An aspartate on a helix of the target, a GIY-YIG domain-containing protein, sits where charged, polar and aromatic side chains of a 67-residue minibinder converge. Beside it, the target's strands offer a largely hydrophobic surface. Every structure and binding outcome described here is computed rather than measured.

Target sequence: MEQRWFVYLLECLDGSYYAGVTTDVDKRMNAHAEGKGSKYVYSKGFKKLIAAIPCKNKSEACKAEYKIKQLSKKEKLEWFNNRNV

Starting binder sequence: MDKIVLIKRKKRKNSSIFIFRQGKNTYQLAYWPKYKVHWILLYKSDGGLLVIYDEDIIRELFSLAMQ

Computed backbone of the complex, before any changes:
């Protein structure tokens, strides 16, 4: 079965946003909640998953992640809202 | 409108997963009771995915999970 790639946005306890990529959104959020996801999210604390969008492949997911990480907090949310259809 | 039906429960180290079916779609609720953290994913039959934060859907899924 072909693995689907996702780009996602989560909110940390301090209100900051973190973008990442994964093939399994549930497992990735569980890792973040356990403090095992990334150093950034571990240091800030996981608050909630905001959005996740399927991508065609890993390359497209990584391109999206790179672009999203360069956006402001407001623009990050808008990026996901405009594609959540 | 198709009813949402709980079809599977799974236990993890610190969380539980509940899987529901509604027609051709699947909801997955993950819940950490200790920290009161959850996320809900809707897997659509066309391969789409939505993160669910609709309060009515959340309430219904938790109600079904806790029966």
């Amino acid at each position: 079965m072909e693995q689907r790639w996702f780009v996602y946005l989560l909110e940390c306890l301090d209100g900051s946003y973190y973008a990442g990529v994964t093939t399994d959104v549930d497992k990735r959020m569980n890792a973040h909640a356990e403090g095992k996801g990334s150093k950034y999210v571990y240091s800030k604390g996981f608050k909630k998953l905001i959005a996740a969008i399927p991508c065609k492949n890993k390359s497209e997911a990584c391109k999206a992640e790179y672009k999203i990480k360069q956006l402001s907090k407001k623009e990050k949310l808008e990026w996901f809202n405009n594609r959540n259809v | 409108m198709d009813k949402i039906v709980l079809i599977k429960r799974k236990k993890r180290k610190n969380s539980s997963i509940f899987i529901f079916r509604q027609g051709k779609n699947t909801y997955q609720l993950a819940y950490w009771p200790k920290y009161k953290v959850h996320w809900i994913l809707l897997y659509k039959s066309d391969g789409g995915l939505l993160v669910i934060y609709d309060e009515d859907i959340i309430r219904e899924l938790f109600s079904l999970a806790m029966q």

The aspartate, target D26, forms a salt bridge with binder R12 and hydrogen bonds with binder Q28 and W39. Below, residues belong to the binder unless assigned to the target.

The first mutant, Y43W, enlarges a fourth-strand tyrosine that has no consistent target contact. For Y43W, predicted binding is far lower than for the start. No reliable complex emerges, and the contacts do not explain why.

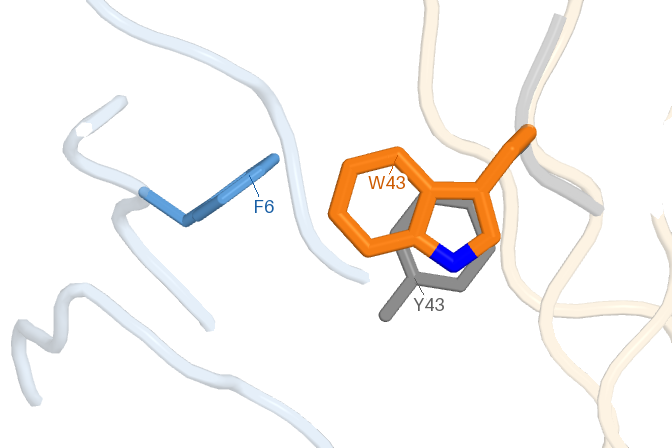
Y43W is overlaid on the earlier design's pose near target F6, with the old side chain gray, the new one orange and the target residue blue. The close-ups each come from a single predicted structure, whose polar contacts are dashed; the text follows the consensus of the predictions, so the two can differ.

I17Y replaces a second-strand isoleucine that grazes target D26. Modelled binding worsens relative to the start. The binder's placement becomes uncertain, perhaps because an aromatic ring crowds the polar contacts around the aspartate.

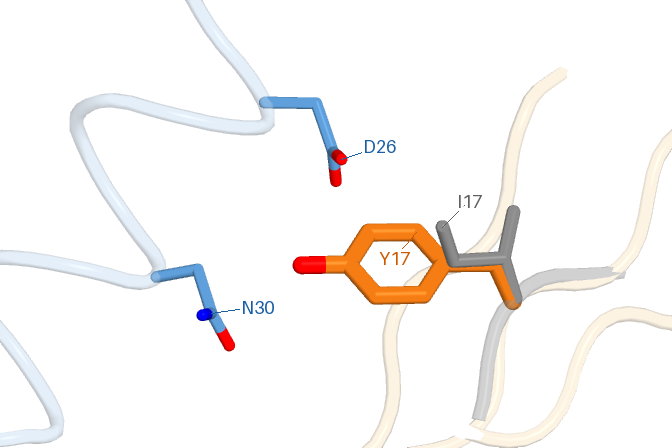
I17Y is overlaid on the earlier design's pose beside target D26 and N30.

Y35K puts lysine in place of a loop tyrosine with no lasting target contact. Predicted affinity goes up sharply, making this the best design so far, and K35 is carried forward. The lysine only brushes target A33, and W32 loses its hydrogen bond to target N30. A flexible cation may suit the neighbourhood of target E34, but the contacts do not account for so large a gain.

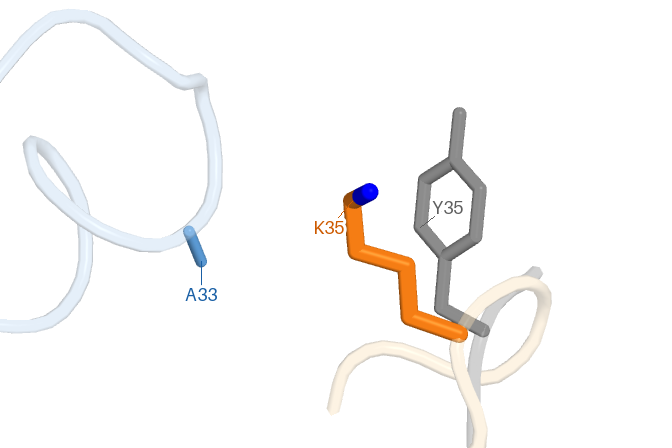
Y35K is shown with target A33.

N14H alters a loop asparagine lying just within reach of target E34. The computed binding call is essentially no change from the Y35K design, so N14 stays. Histidine rests more fully against target E34, a contact that apparently adds little.

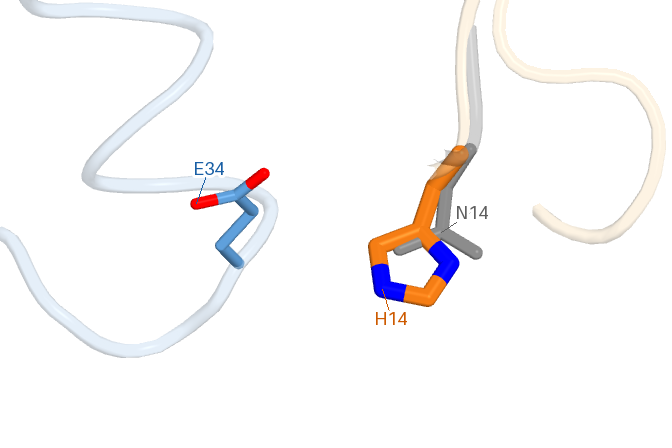
N14H is shown with target E34.

D56E lengthens an acidic side chain on the binder's helix that does not engage the target. For D56E, predicted binding is steady, and the substitution is not retained. Glutamate also stays clear of the target, as expected for a conservative change outside the interface.

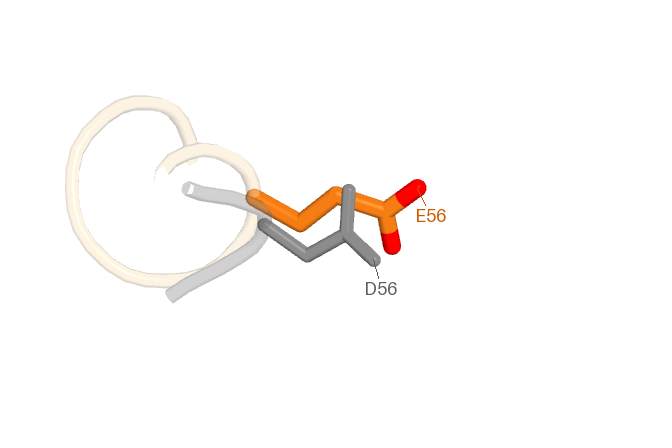
D56E is shown with no target residue close enough to draw.

Y53E replaces a loop tyrosine that lies against target I50 and hydrogen bonds to the backbone of target L49 and I50. Modelled binding holds, and Y53 remains. Glutamate makes only glancing contact with target K48, L49 and I50, which suggests that the tyrosine's interactions are dispensable or offset by placing an acid near a lysine.

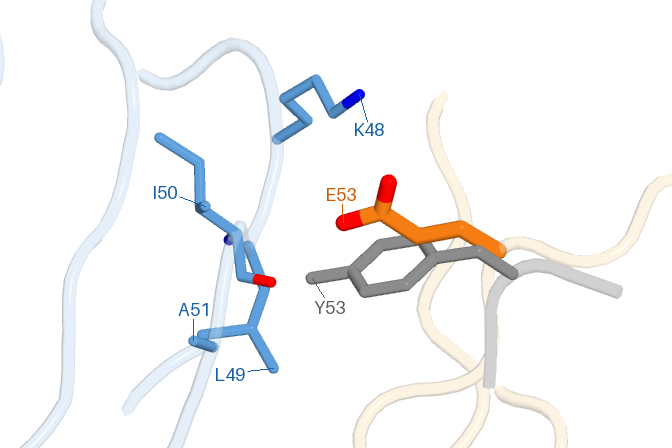
Y53E is shown with target K48, L49, I50 and A51.

S15L exchanges a loop serine, hydrogen bonded to target N30, for leucine. Predicted affinity goes down steeply from the best design so far, and no dependable binding mode is found. Leucine lacks the hydroxyl and is probably too bulky for this polar spot on the target helix.

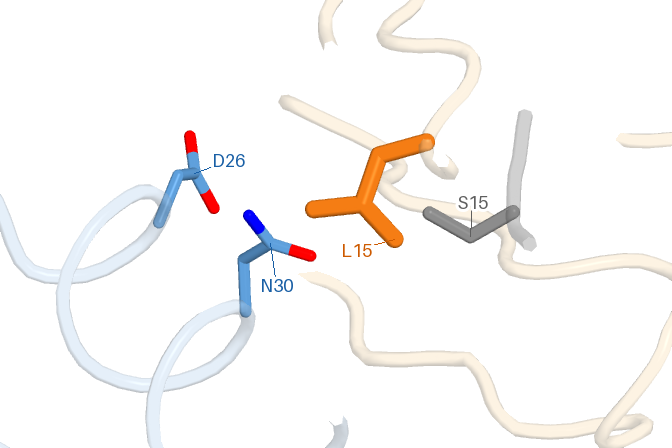
S15L is shown with target D26 and N30.

K13R, L41P and L49H come together. Loop residue K13 skims target E34, fourth-strand L41 sits against target V25 and D26, and fifth-strand L49 covers target F6 and A52. The computed binding call is a large loss, with no well-defined complex. Proline may disrupt the strand and histidine may suit the hydrophobic patch poorly, but the individual effects cannot be separated.

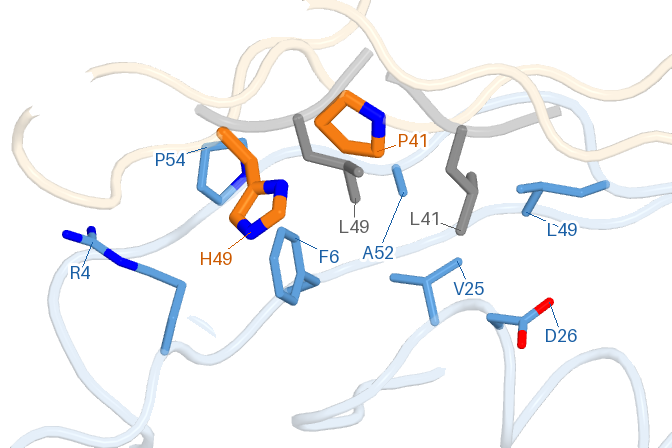
L49H and L41P are shown with target R4, F6, V25, D26, L49, A52 and P54.

G47E adds an acidic side chain to a fifth-strand glycine that makes a backbone hydrogen bond with target R4. For G47E, predicted binding is far lower. The hydrogen bond disappears, and glutamate finds no stable partner, not even that arginine. The position may depend on glycine's small size or backbone freedom.

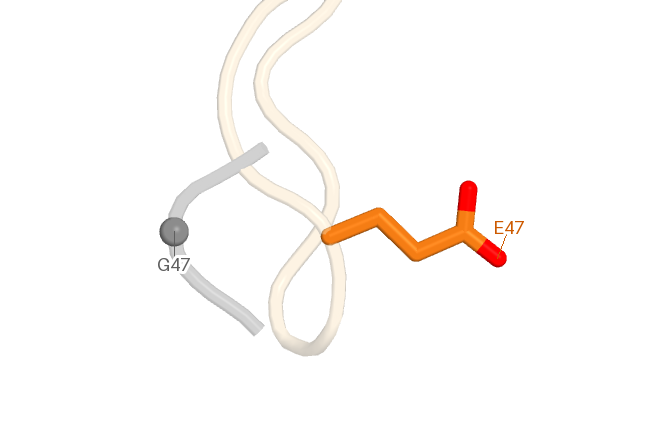
G47E is shown with the old binder overlaid on the new pose and no target residue close enough to draw.

Another mutant combines R12Y, I17Q and V51M. Loop residue R12 pairs with target D26 and leans on target N30, I17 grazes target D26, and fifth-strand V51 nestles against target L49 and A51. Modelled binding worsens greatly, and the binder has no settled position. Losing the salt bridge is a plausible cause, although either of the other substitutions could contribute.

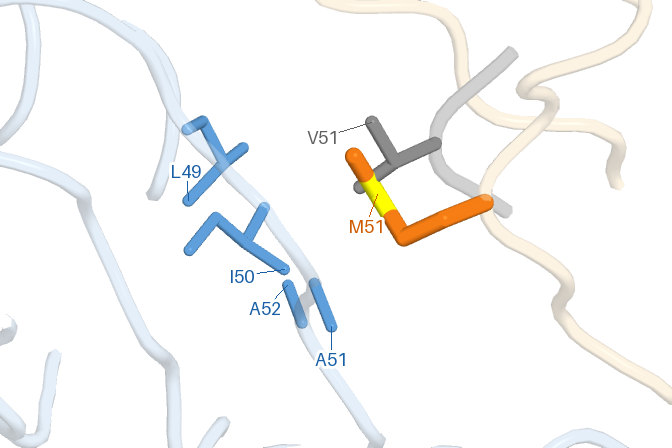
V51M is shown with target L49, I50, A51 and A52.

G47I places a branched hydrophobic residue at the glycine bonded to target R4. Predicted affinity goes down sharply, leaving no trustworthy arrangement of the chains. Because glutamate and isoleucine both fare badly, the likelier problem is added bulk or backbone strain rather than charge.

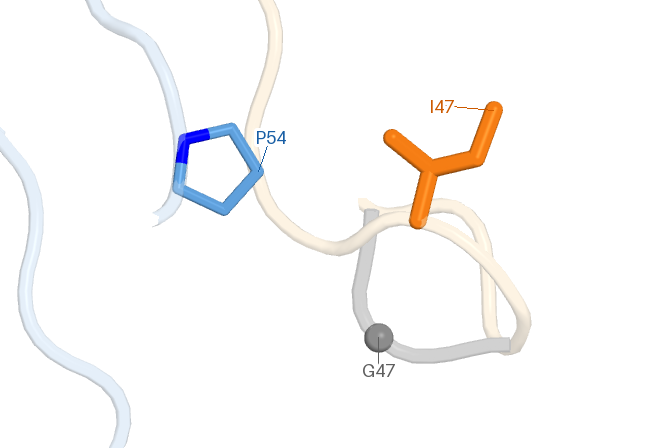
G47I is overlaid on the earlier design's pose near target P54.

R12Q, S15Q and L49F jointly replace the arginine paired with target D26, the serine bonded to target N30 and the leucine over target F6 and A52. The computed binding call is a large loss, and no consistent complex forms. Glutamine cannot supply the salt bridge, and the other two side chains may be too large, but this mutant does not distinguish among those causes.

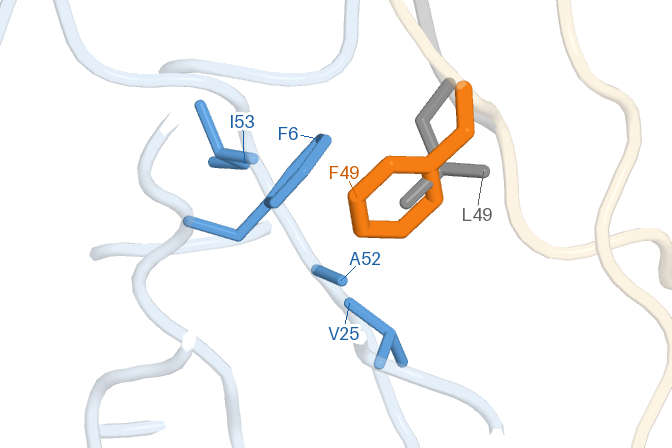
L49F is overlaid on the earlier design's pose with target F6, V25, A52 and I53.

I17V trims a carbon from the isoleucine at the edge of target D26. For I17V, predicted binding is higher than for the Y35K design, and V17 joins K35 in the best design so far. Valine touches the aspartate just as lightly, so no new contact explains the result. Taken with I17Y, it suggests that a smaller side chain leaves more room for neighbouring polar interactions.

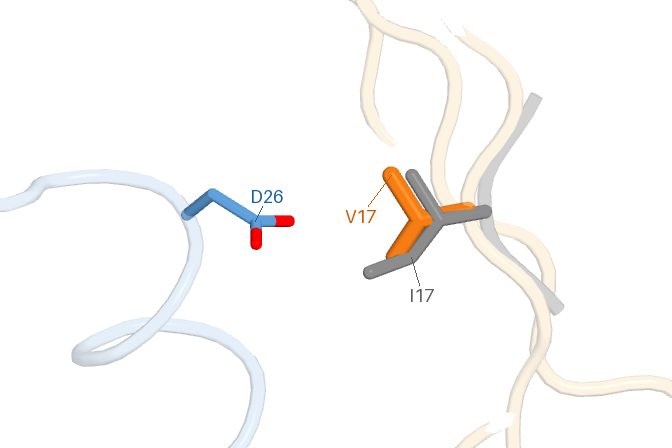
I17V is shown with target D26.

L41A shortens the leucine that rests on target V25 and D26. Modelled binding worsens greatly against the best design so far, and the binder cannot be placed reliably. Alanine probably leaves a gap over target V25, a loss of hydrophobic contact that the earlier proline would share.

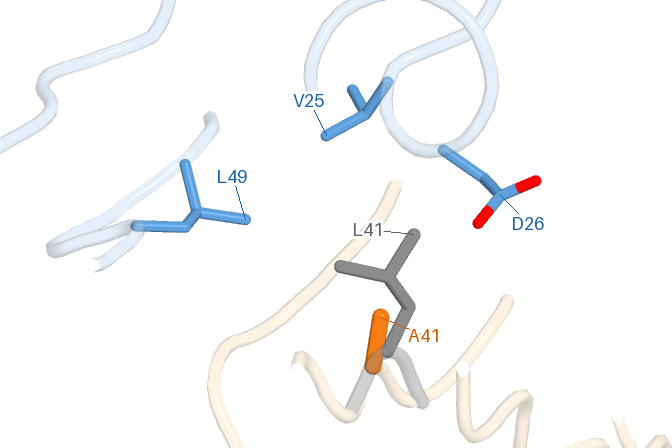
L41A is overlaid on the earlier design's pose with target V25, D26 and L49.

R12A changes only the arginine that pairs with target D26 and lies along target N30. Predicted affinity goes down steeply. Alanine makes no lasting target contact, and S15 loses its hydrogen bond to target N30 while W32 gains one. Every mutant so far that lacks R12 fares badly, which points to the salt bridge as an anchor for this loop.

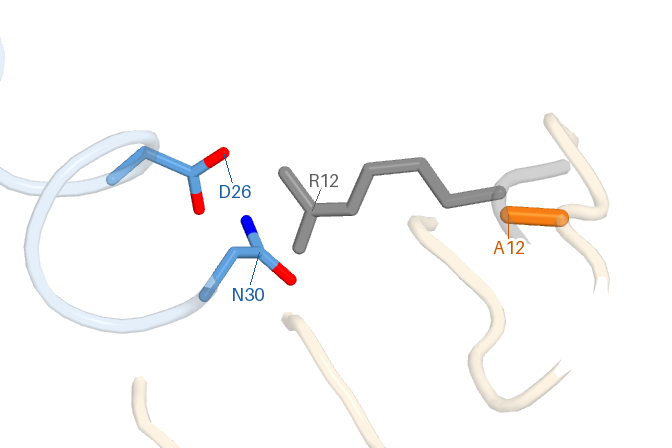
R12A is shown with target D26 and N30.

R12T, G47W and V51I alter the arginine at target D26, the glycine at target R4 and the valine against target L49, I50 and A51. The computed binding call is a large loss, with no credible binding mode. The result fits the sensitivity of positions 12 and 47 in single mutants and says little about V51I itself.

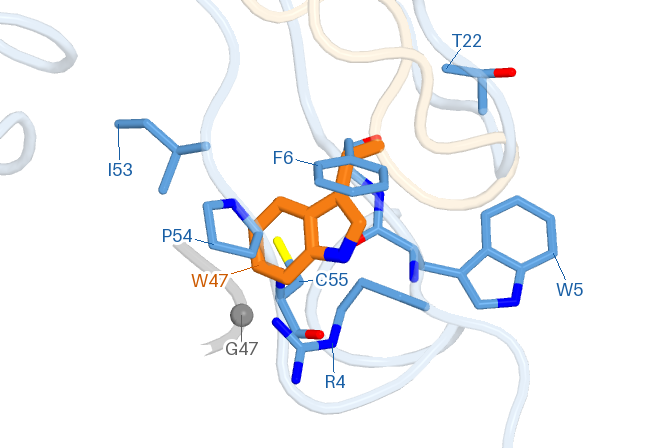
G47W is overlaid on the earlier design's pose with target R4, W5, F6, T22, I53, P54 and C55.

D2E, W32D and Y53N are made together. Loop residue D2 has no regular target contact, third-strand W32 lies on target A33 and E34, and Y53 rests on target I50 and bonds to the backbone of target L49 and I50. For this mutant, predicted binding is far higher, and all three substitutions are kept. E2 stays out of contact, D32 only skims target A33, and N53 preserves the backbone hydrogen bonds while meeting target K48. Elsewhere, N14 settles against target E34 and V37 against target K47, whereas G47 loses its bond to target R4, L49 leaves target A52, and Q28 keeps only its hydrogen bond to target D26. The two smaller side chains may let the binder reseat, but no single substitution can be credited.

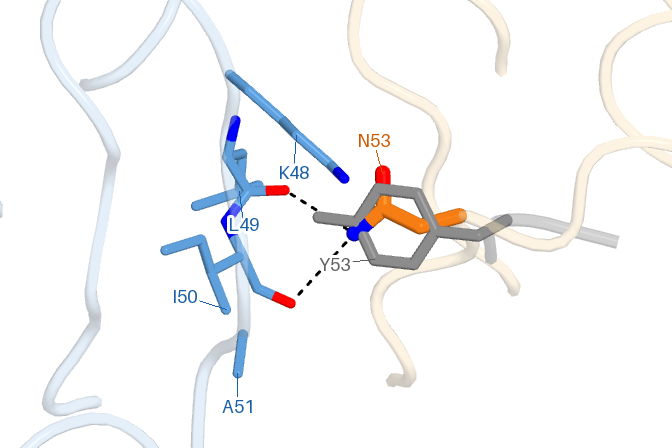
Y53N is shown with target K48, L49, I50 and A51.

This last mutant is the best design overall. It carries D2E, I17V, W32D, Y35K and Y53N, and it is predicted to bind far better than the start, through a confidently modelled interface.

Final binder sequence: MEKIVLIKRKKRKNSSVFIFRQGKNTYQLAYDPKKKVHWILLYKSDGGLLVINDEDIIRELFSLAMQ

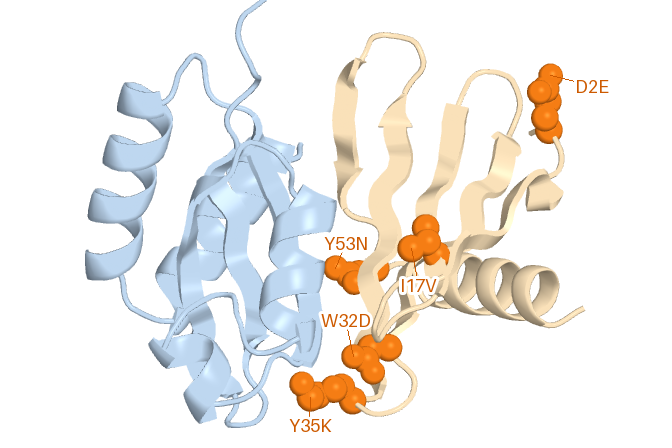
The final complex is shown with the target pale blue, the binder pale orange and the side chains that differ from the start as orange spheres.

The predictions favor a binder that meets target D26 and N30 with polar groups and covers the adjacent surface with hydrophobic ones. Single mutants most clearly support arginine at 12 for the salt bridge, a small hydrogen-bonding serine at 15, leucine at 41 over target V25, and glycine at 47. Q28 and W39 also bond to target D26, and V37, W39, L49 and V51 supply hydrophobic contact, although none of these is varied alone. At the margins, the predictions favor valine at 17 and lysine at 35, and accept smaller polar residues in place of the aromatics at 32 and 53. They argue against removing the charge at 12, shortening L41, or adding bulk at 15, 17, 43 or 47.